# Designing a minibinder for a STAS/SEC14 domain-containing protein

The target is a STAS/SEC14 domain-containing protein from Anaerolineae.

Target sequence: MGHSIQWDNEEKTVVFQQYTDTPVKDDLYYLAEESAALLKSVLHTVHLIIDERMIKLTLTSADIKFLEKNVPPNQGVVVVLVNKNDLNYKKFVQNFGQKLAPNAFFQTYFATTPEEARKFLQDHFDVHYP

Starting binder sequence: MLSKEEKLKKYEELLKRFEEIKDNSKDINERADSIQPIAYELFKIAGEDPDIIYEAYLDARNESIDMTYHYVYFVYRWLKDSIEELKEELKQ

Backbone model:
Amino acid sequence: MGHSIQWDNEEKTVVFQQYTDTPVKDDLYYLAEESAALLKSVLHTVHLIIDERMIKLTLTSADIKFLEKNVPPNQGVVVVLVNKNDLNYKKFVQNFGQKLAPNAFFQTYFATTPEEARKFLQDHFDVHYP
Amino acid sequence: MLSKEEKLKKYEELLKRFEEIKDNSKDINERADSIQPIAYELFKIAGEDPDIIYEAYLDARNESIDMTYHYVYFVYRWLKDSIEELKEELKQ
């Protein structure tokens, strides 16, 4: 089992989630619940960076329904960190997921490094980092 | 409405057919075309809209060989994970 989650900036407008060590499917559920708790603790929009470079998740119907049901109302865009070799698979999953879970897969973007993701959020979504 | 045991039996039959296609198809395009009916039936049994997985097949097939490979892998894993989930539920 392996995941962690934290605020990524002082203004609490970005949550950074990651799979670590030997992640399993349950880490998906733990991250979703812990992320929802963080987002509900503030009133403003919160964007997500999700580091999936350590895992190649295959989502079932139950997983997708769980994610869709548990999207906080103040969730913004999602930037998924992927390895270059996994990008097309992750795009396939995103396109498929958007049909079944339009809120959970709403405005999902891809990056290959945390720095790229942060720059994307700064440039396009009014996010601030020191 | 199918029981969990009936769903499991049907999913295991679909997996057997999938593996026969994997062994007998000449390339990934033929494999994807041959497993498309399996994916359609899988979604019907699961109570999902099967047109969604059919659209995913068309989108992948029309985009590239690489995306077609990912479609085939996705269907395989979805089927395997569904079987594992049902087996665990039936143990309770």
């Amino acid at each position: 089992m392996g995941h962690s989650i934290q605020w990524d900036n002082e203004e609490k407008t970005v949550v950074f989630q990651q799979y670590t060590d030997t992640p399993v499917k349950d880490d998906l559920y733990y991250l979703a619940e812990e992320s929802a708790a963080l987002l509900k603790s503030v009133l403003h929009t919160v964007h997500l960076i999700i580091d999936e470079r350590m895992i190649k998740l295959t989502l079932t119907s139950a997983d997708i329904k769980f994610l869709e049901k548990n999207v906080p109302p103040n969730q913004g865009v999602v930037v998924v960190l992927v390895n270059k070799n996994d990008l097309n698979y992750k795009k396939f999953v995103q396109n498929f997921g958007q049909k079944l879970a339009p809120n959970a897969f709403f405005q999902t973007y891809f990056a290959t490094t945390p720095e790229e993701a942060r720059k994307f959020l700064q440039d396009h979504f009014d996010v601030h980092y020191p | 409405m199918l029981s969990k045991e009936e769903k499991l039996k049907k999913y295991e039959e679909l997996l057997k057919r999938f593996e026969e296609i994997k062994d007998n198809s000449k390339d990934i395009n033929e494999r994807a075309d041959s497993i498309q009916p399996i994916a359609y039936e899988l979604f019907k049994i699961a109570g999902e809209d099967p047109d969604i997985i059919y659209e995913a097949y068309l989108d992948a097939r029309n985009e590239s060989i690489d995306m077609t490979y990912h479609y085939v892998y996705f269907v395989y894993r979805w089927l395997k994970d569904s079987i594992e989930e049902l087996k665990e539920e039936l143990k309770q």

Every structure and binding effect described here is a computational prediction, not a measurement.

## Variant 1

Is binding to the target diminished when the binder carries p.Asp66Lys and p.Arg77Leu?

Prediction: Yes, diminished, so the starting binder remains the working design. There, Asp66 hydrogen-bonds to target Asn88, and Arg77 rests against target Thr58. The variant cannot be placed reliably on the target, and the loss could stem from either change.

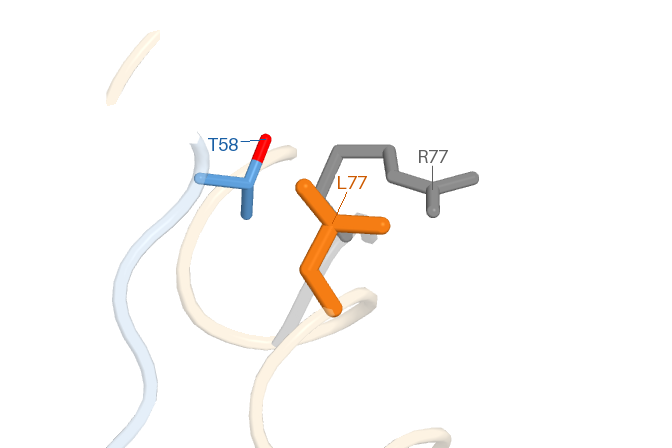
The p.Arg77Leu change beside target Thr58, with the old side chain in gray, the new one in orange and the target in blue. Each close-up shows one of several predicted models, with close polar atoms joined by dashes; the description keeps to bonds found in a majority of the models.

## Variant 2

If the binder carried p.Asp66Asn and p.Tyr73Phe, would its binding get stronger?

Prediction: No, it would weaken instead. Binder Asp66, the partner of target Asn88, loses its charge, while Tyr73, which lies against target Lys56 and Tyr89, loses its hydroxyl. Both changes preserve shape fairly well, so a polar group may matter, but no dependable model shows which.

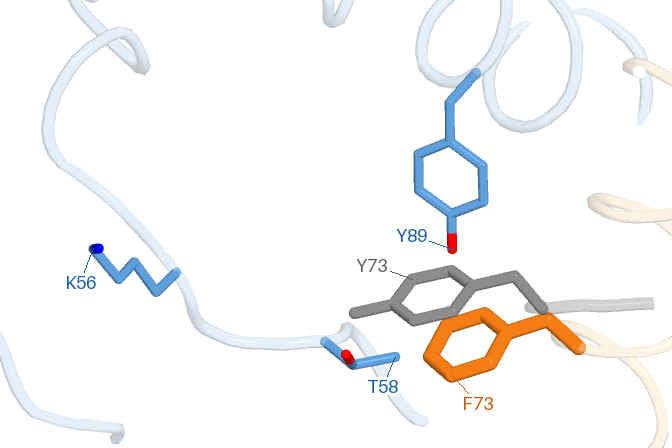
The p.Tyr73Phe change with target Lys56, Thr58 and Tyr89.

## Variant 3

Is p.Asp59Asn likely to strengthen binding?

Prediction: No, it probably weakens it. Asp59, in the binder's third helix, only grazes target Lys99, and the placement of asparagine is uncertain. Opposite charges attract even without close contact, so a neutral amide may forfeit a useful pull on the lysine.

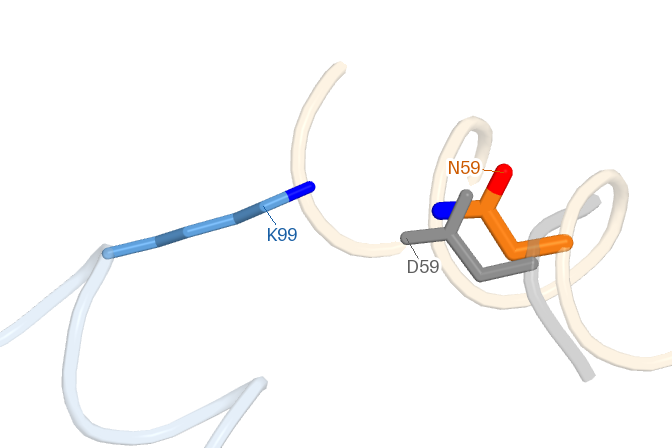
The p.Asp59Asn change near target Lys99.

## Variant 4

Is binding diminished in the p.Ile53Tyr variant?

Prediction: Yes, greatly diminished. Ile53, also in the third helix, makes a hydrophobic contact with target Phe96. Tyrosine is longer and has a polar tip, so it may not fit there, although the modelled complex is too uncertain to show a clash.

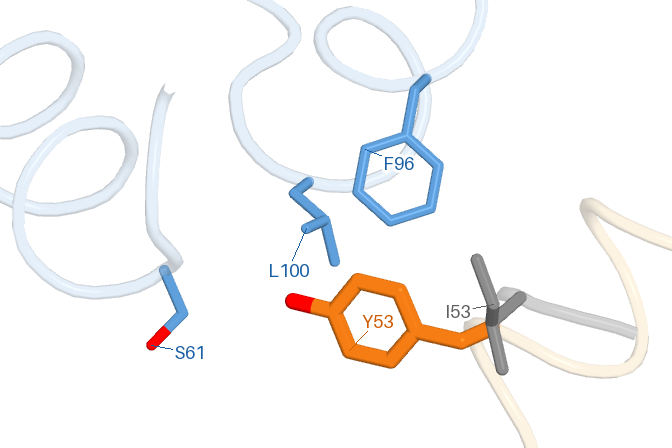
The p.Ile53Tyr change among target Ser61, Phe96 and Leu100.

## Variant 5

If the binder carried p.His70Leu and p.Phe74Ala, would it bind more strongly?

Prediction: No, binding would weaken sharply. In the binder's fourth helix, His70 touches target Asn88 and Tyr89, while Phe74 covers target Phe92, Val93 and Phe96. No convincing arrangement emerges for the variant. Alanine plausibly leaves that hydrophobic patch uncovered, but the leucine may contribute too.

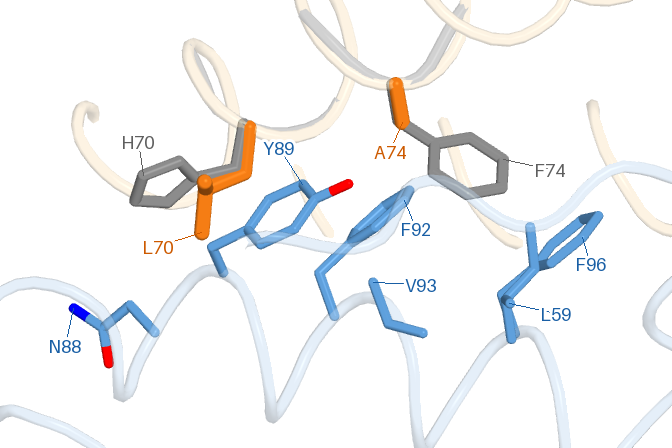
The p.His70Leu and p.Phe74Ala changes overlaid on the working design's pose, with target Asn88, Tyr89, Phe92, Val93 and Phe96.

## Variant 6

Is p.Tyr71Val likely to tighten binding?

Prediction: No, it probably loosens it. Binder Tyr71 leans on target Phe92. A short, branched valine may fail to reach that ring and is also less suited to a helix, though its actual contacts remain unresolved.

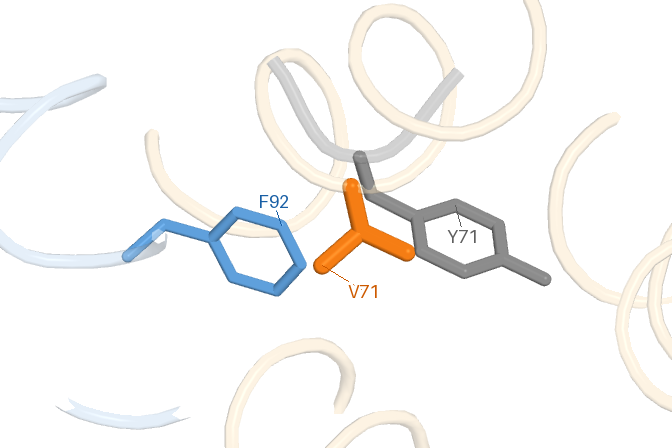
The p.Tyr71Val change next to target Phe92.

## Variant 7

Is binding diminished in the variant with p.Ala56Ser and p.Asp59Glu?

Prediction: No; it is enhanced, and both changes enter the working design. Binder Ser56 keeps the contact that alanine makes with target Phe92. Glu59, one carbon longer than aspartate, turns a glancing approach to target Lys99 into a salt bridge. That reach is a plausible source of the gain, but the two changes are not separated here.

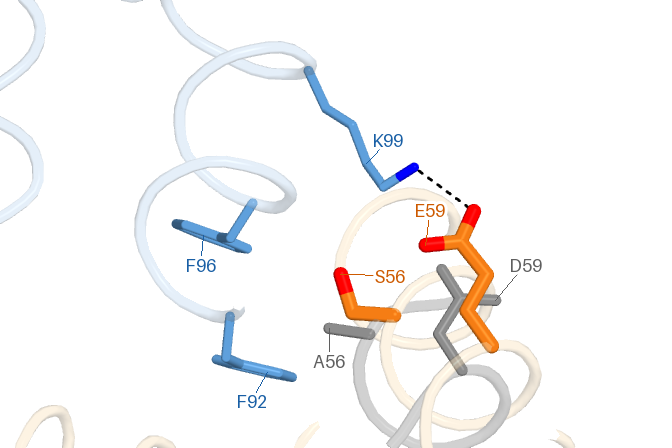
The p.Ala56Ser and p.Asp59Glu changes with target Phe92, Phe96 and Lys99.

## Variant 8

If the binder carried p.Phe74Ser and p.Glu85Ile, would its binding get stronger?

Prediction: No, it would become much weaker. Binder Phe74 sits on the target's hydrophobic patch, whereas Glu85 scarcely reaches target Thr60. Trading the ring for a small polar group is the likelier cause, although the changes come together and yield no trustworthy complex.

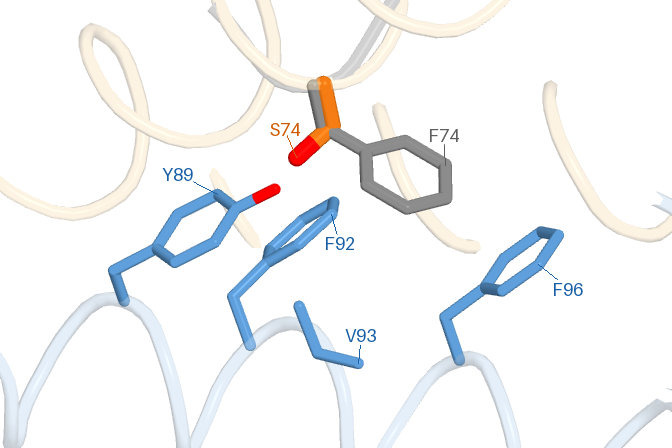
The p.Phe74Ser change overlaid on the working design's pose, with target Tyr89, Phe92, Val93 and Phe96.

## Variant 9

Is p.Glu59Gly likely to strengthen binding?

Prediction: No, it probably weakens it severely. Glycine has no side chain to continue the salt bridge from binder Glu59 to target Lys99. Its flexibility may also unsettle the third helix, and the variant finds no well-defined position on the target.

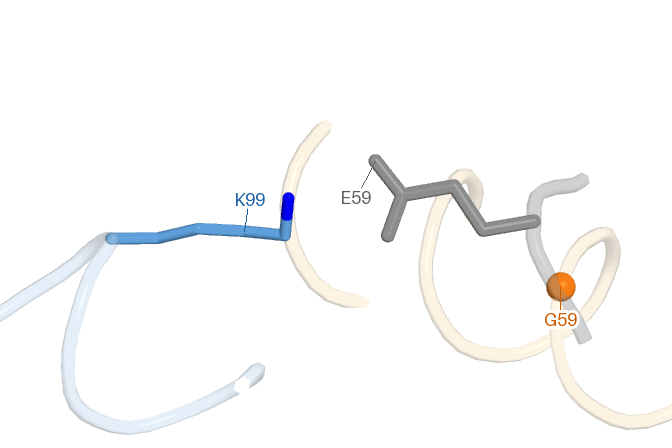
The p.Glu59Gly change opposite target Lys99.

## Variant 10

Is binding diminished in the p.Glu48Ile variant?

Prediction: No, it is about the same, and the working design keeps Glu48. This loop residue hydrogen-bonds to target Ser61 and forms a salt bridge with target Lys65. Isoleucine instead nestles against target Ser61 and Leu100, while binder Ile52 loses touch with that leucine. The new packing seems to offset the lost contacts.

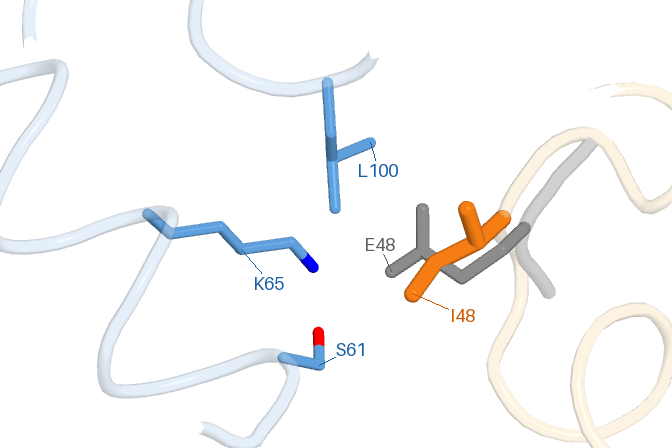
The p.Glu48Ile change with target Ser61, Lys65 and Leu100.

## Variant 11

If the binder carried p.Trp78Val, would it hold the target more tightly?

Prediction: No, its hold would weaken. Trp78, in the fourth helix, spans target Thr60, Ser61, Ile64 and Phe96. Valine makes no lasting contact, and binder Glu48 loses its hydrogen bond to target Ser61. Valine appears too short to replace what the large ring provides.

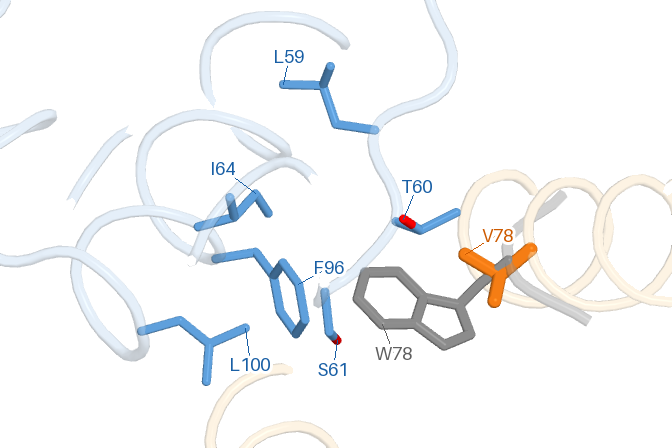
The p.Trp78Val change with target residues including Thr60, Ser61, Ile64 and Phe96.

## Variant 12

Is p.Ser56Asp likely to improve binding?

Prediction: No, it probably weakens it greatly. Binder Ser56 lies against target Phe92, as the original alanine does. The variant's geometry is unclear, but burying a larger, charged group beside an aromatic ring would be expected to carry a cost.

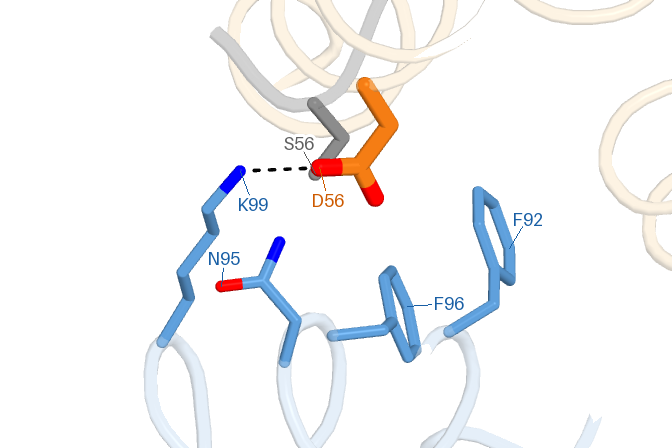
The p.Ser56Asp change among target Phe92, Asn95, Phe96 and Lys99.

## Variant 13

Is binding diminished in the p.His70Ser variant?

Prediction: No; it is greatly enhanced, and Ser70 joins the working design. Binder His70 rests on target Asn88, Tyr89 and Phe92. Serine still touches both rings and adds hydrogen bonds to the backbone of target Asn88 and Tyr89.

Its small size may let the helices settle closer, since binder Ala60 now meets target Phe92 and binder Met67 meets target Lys91. Meanwhile, binder Asp66 trades its hydrogen bond to target Asn88 for simple packing, and binder Trp78 parts from target Ile64.

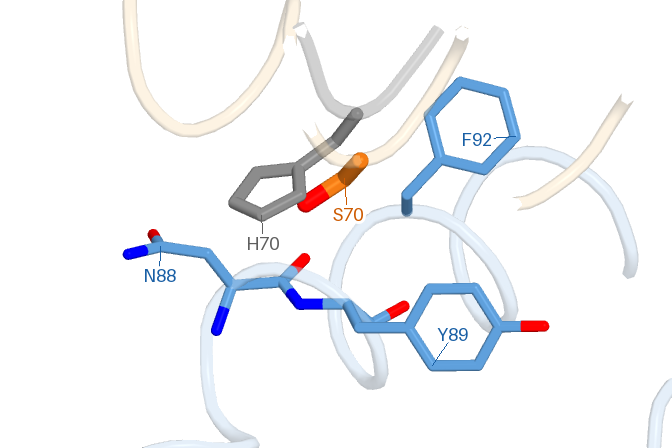
The p.His70Ser change with target Asn88, Tyr89 and Phe92.

## Variant 14

If the binder carried p.Glu59Leu, would its binding get stronger?

Prediction: No, it would weaken instead. The salt bridge to target Lys99 disappears, and leucine merely brushes target Asn95. Because leucine suits a helix well, the missing negative charge is the likely explanation.

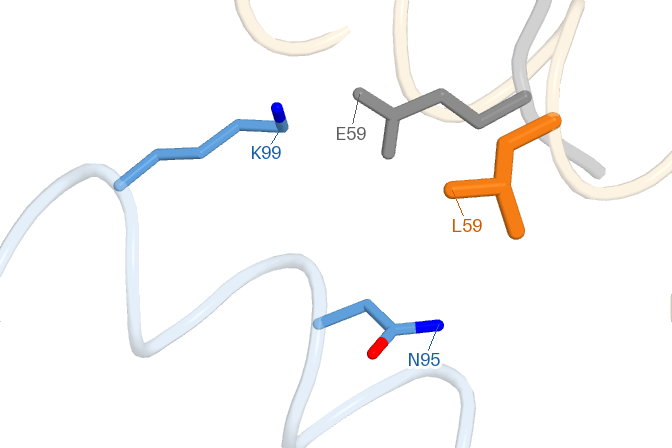
The p.Glu59Leu change near target Asn95 and Lys99.

## Variant 15

Are p.Glu59Arg and p.Asp66Asn together likely to strengthen binding?

Prediction: No, they probably weaken it sharply. Arginine puts a positive charge where binder Glu59 pairs with target Lys99, and asparagine neutralizes the binder residue beside target Asn88. Repulsion from the lysine is plausible, but the complex is poorly defined and either change may contribute.

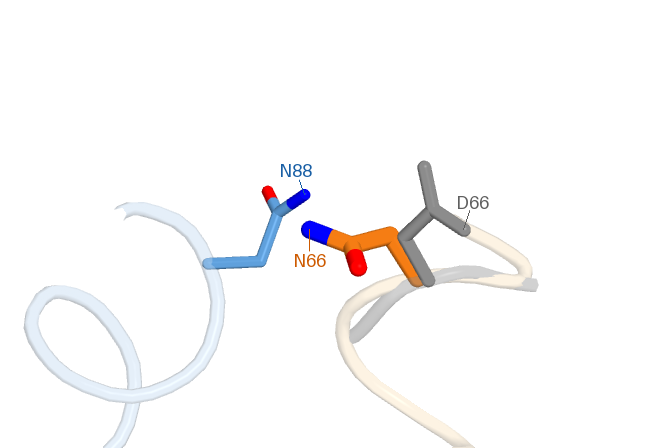
The p.Asp66Asn change overlaid on the working design's pose, beside target Asn88.

## Variant 16

Is binding diminished in the variant with p.Ile53Phe and p.Phe74Ile?

Prediction: Yes, severely diminished. Binder Ile53 touches target Phe96, and binder Phe74 now reaches target Thr58, Tyr89, Phe92, Val93 and Phe96. Swapping them preserves overall hydrophobicity yet gives no reliable fit, which suggests that side-chain shape matters at one or both sites.

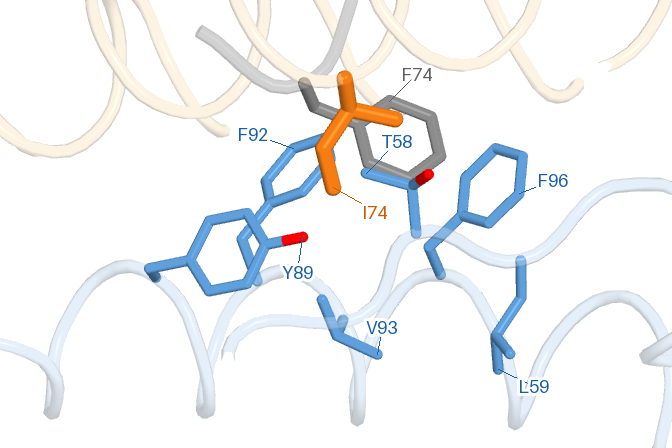
The p.Phe74Ile change with target Thr58, Leu59, Tyr89, Phe92, Val93 and Phe96.

## Variant 17

If the binder carried p.Phe43Ala, would it bind more strongly?

Prediction: No, it would bind more weakly. Phe43 reaches from the binder's second helix to target Phe96, a contact alanine cannot sustain. Binder Trp78 also loses touch with target Ser61. A new salt bridge from binder Glu63 to target Lys91 apparently does not compensate.

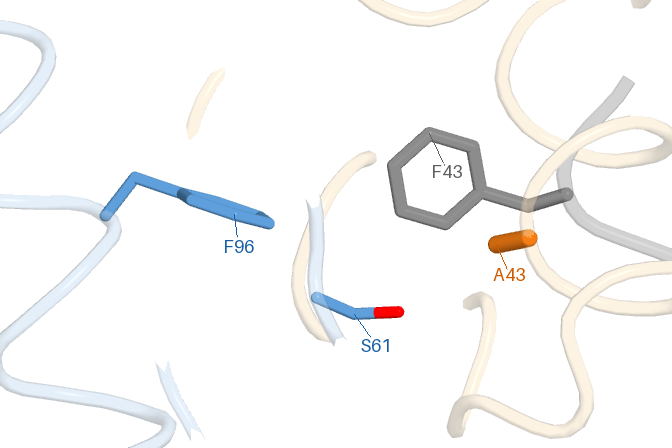
The p.Phe43Ala change with target Ser61 and Phe96.

## Variant 18

Is p.Trp78Glu likely to strengthen binding?

Prediction: Yes, likely, and the working design takes Glu78. Tryptophan lies against target Thr60, Ser61 and Phe96. Glutamate keeps the Thr60 contact and hydrogen-bonds to both the backbone and side chain of Ser61. Unlike valine, it seems to replace lost bulk with polar bonds suited to this target loop.

Nearby, binder Glu48 leaves target Ser61 and settles against target Lys65, while binder Phe43 gains contact with that serine. Binder Asp66 also regains its hydrogen bond to target Asn88.

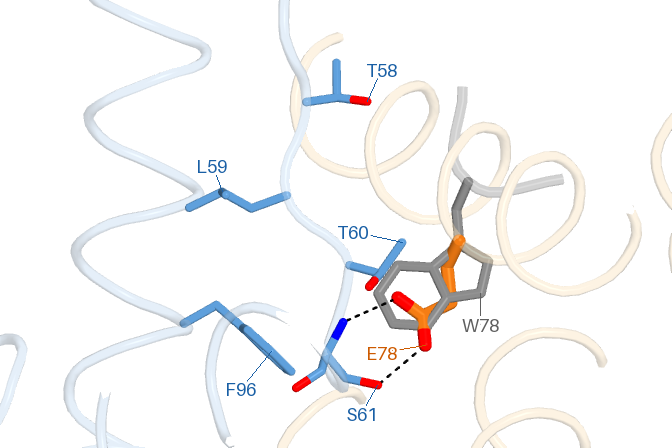
The p.Trp78Glu change with target Thr58, Leu59, Thr60, Ser61 and Phe96.

## Variant 19

Is binding diminished in the variant with p.Tyr71Phe and p.Arg77Tyr?

Prediction: No, it is essentially unchanged, and neither change is kept. Binder position 71 still meets target Phe92 and position 77 still meets target Thr58, although binder Tyr73 loses contact with that threonine. The Tyr71 hydroxyl and the Arg77 charge appear dispensable, at least in this combination.

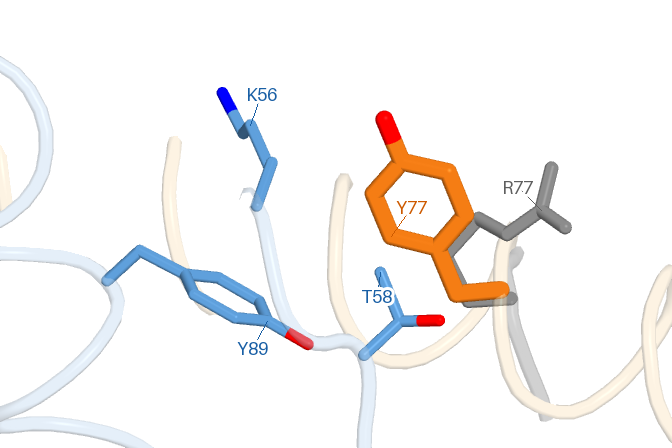
The p.Arg77Tyr change with target Lys56, Thr58 and Tyr89.

## Which design is best overall?

The design from variant 18 is best, and is predicted to bind far better than the starting binder. It carries p.Ala56Ser, p.Asp59Glu, p.His70Ser and p.Trp78Glu.

Final sequence: MLSKEEKLKKYEELLKRFEEIKDNSKDINERADSIQPIAYELFKIAGEDPDIIYESYLEARNESIDMTYSYVYFVYRELKDSIEELKEELKQ

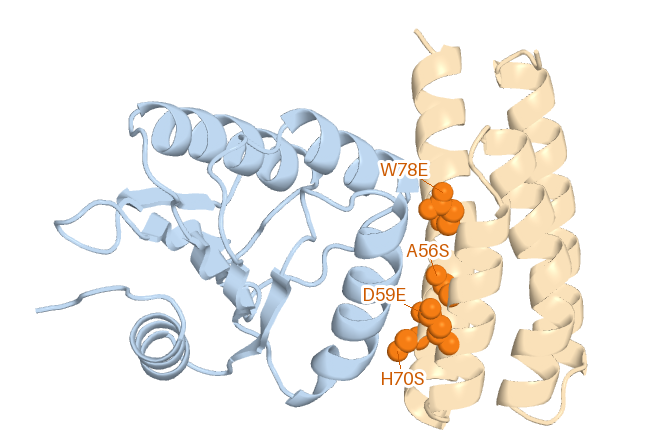
The whole final complex, with the target in pale blue, the binder in pale orange and side chains that differ from the start as orange spheres.

## What does this target want from a binder?

The predictions favor a well-fitted hydrophobic cover over target Phe92, Val93 and Phe96. The binder supplies it with aromatic rings at positions 43, 71 and 74 and isoleucine at 53, although the evidence for Phe74 comes only from paired changes. Where the helices approach closely, small residues are favored: serine or alanine at binder position 56, and especially serine at 70, which bonds to the target backbone.

Around this core, the predictions favor glutamate at binder position 59 to pair with target Lys99, and glutamate at 78 to hydrogen-bond with target Ser61. Binder positions 48 and 77 look more permissive. The role of binder Asp66 stays open, since it never changes alone.

The predictions argue against shrinking the binder's core rings, placing tyrosine at 53 or aspartate at 56, removing the negative charge at 59, and shortening 78 to a side chain that cannot reach the target loop.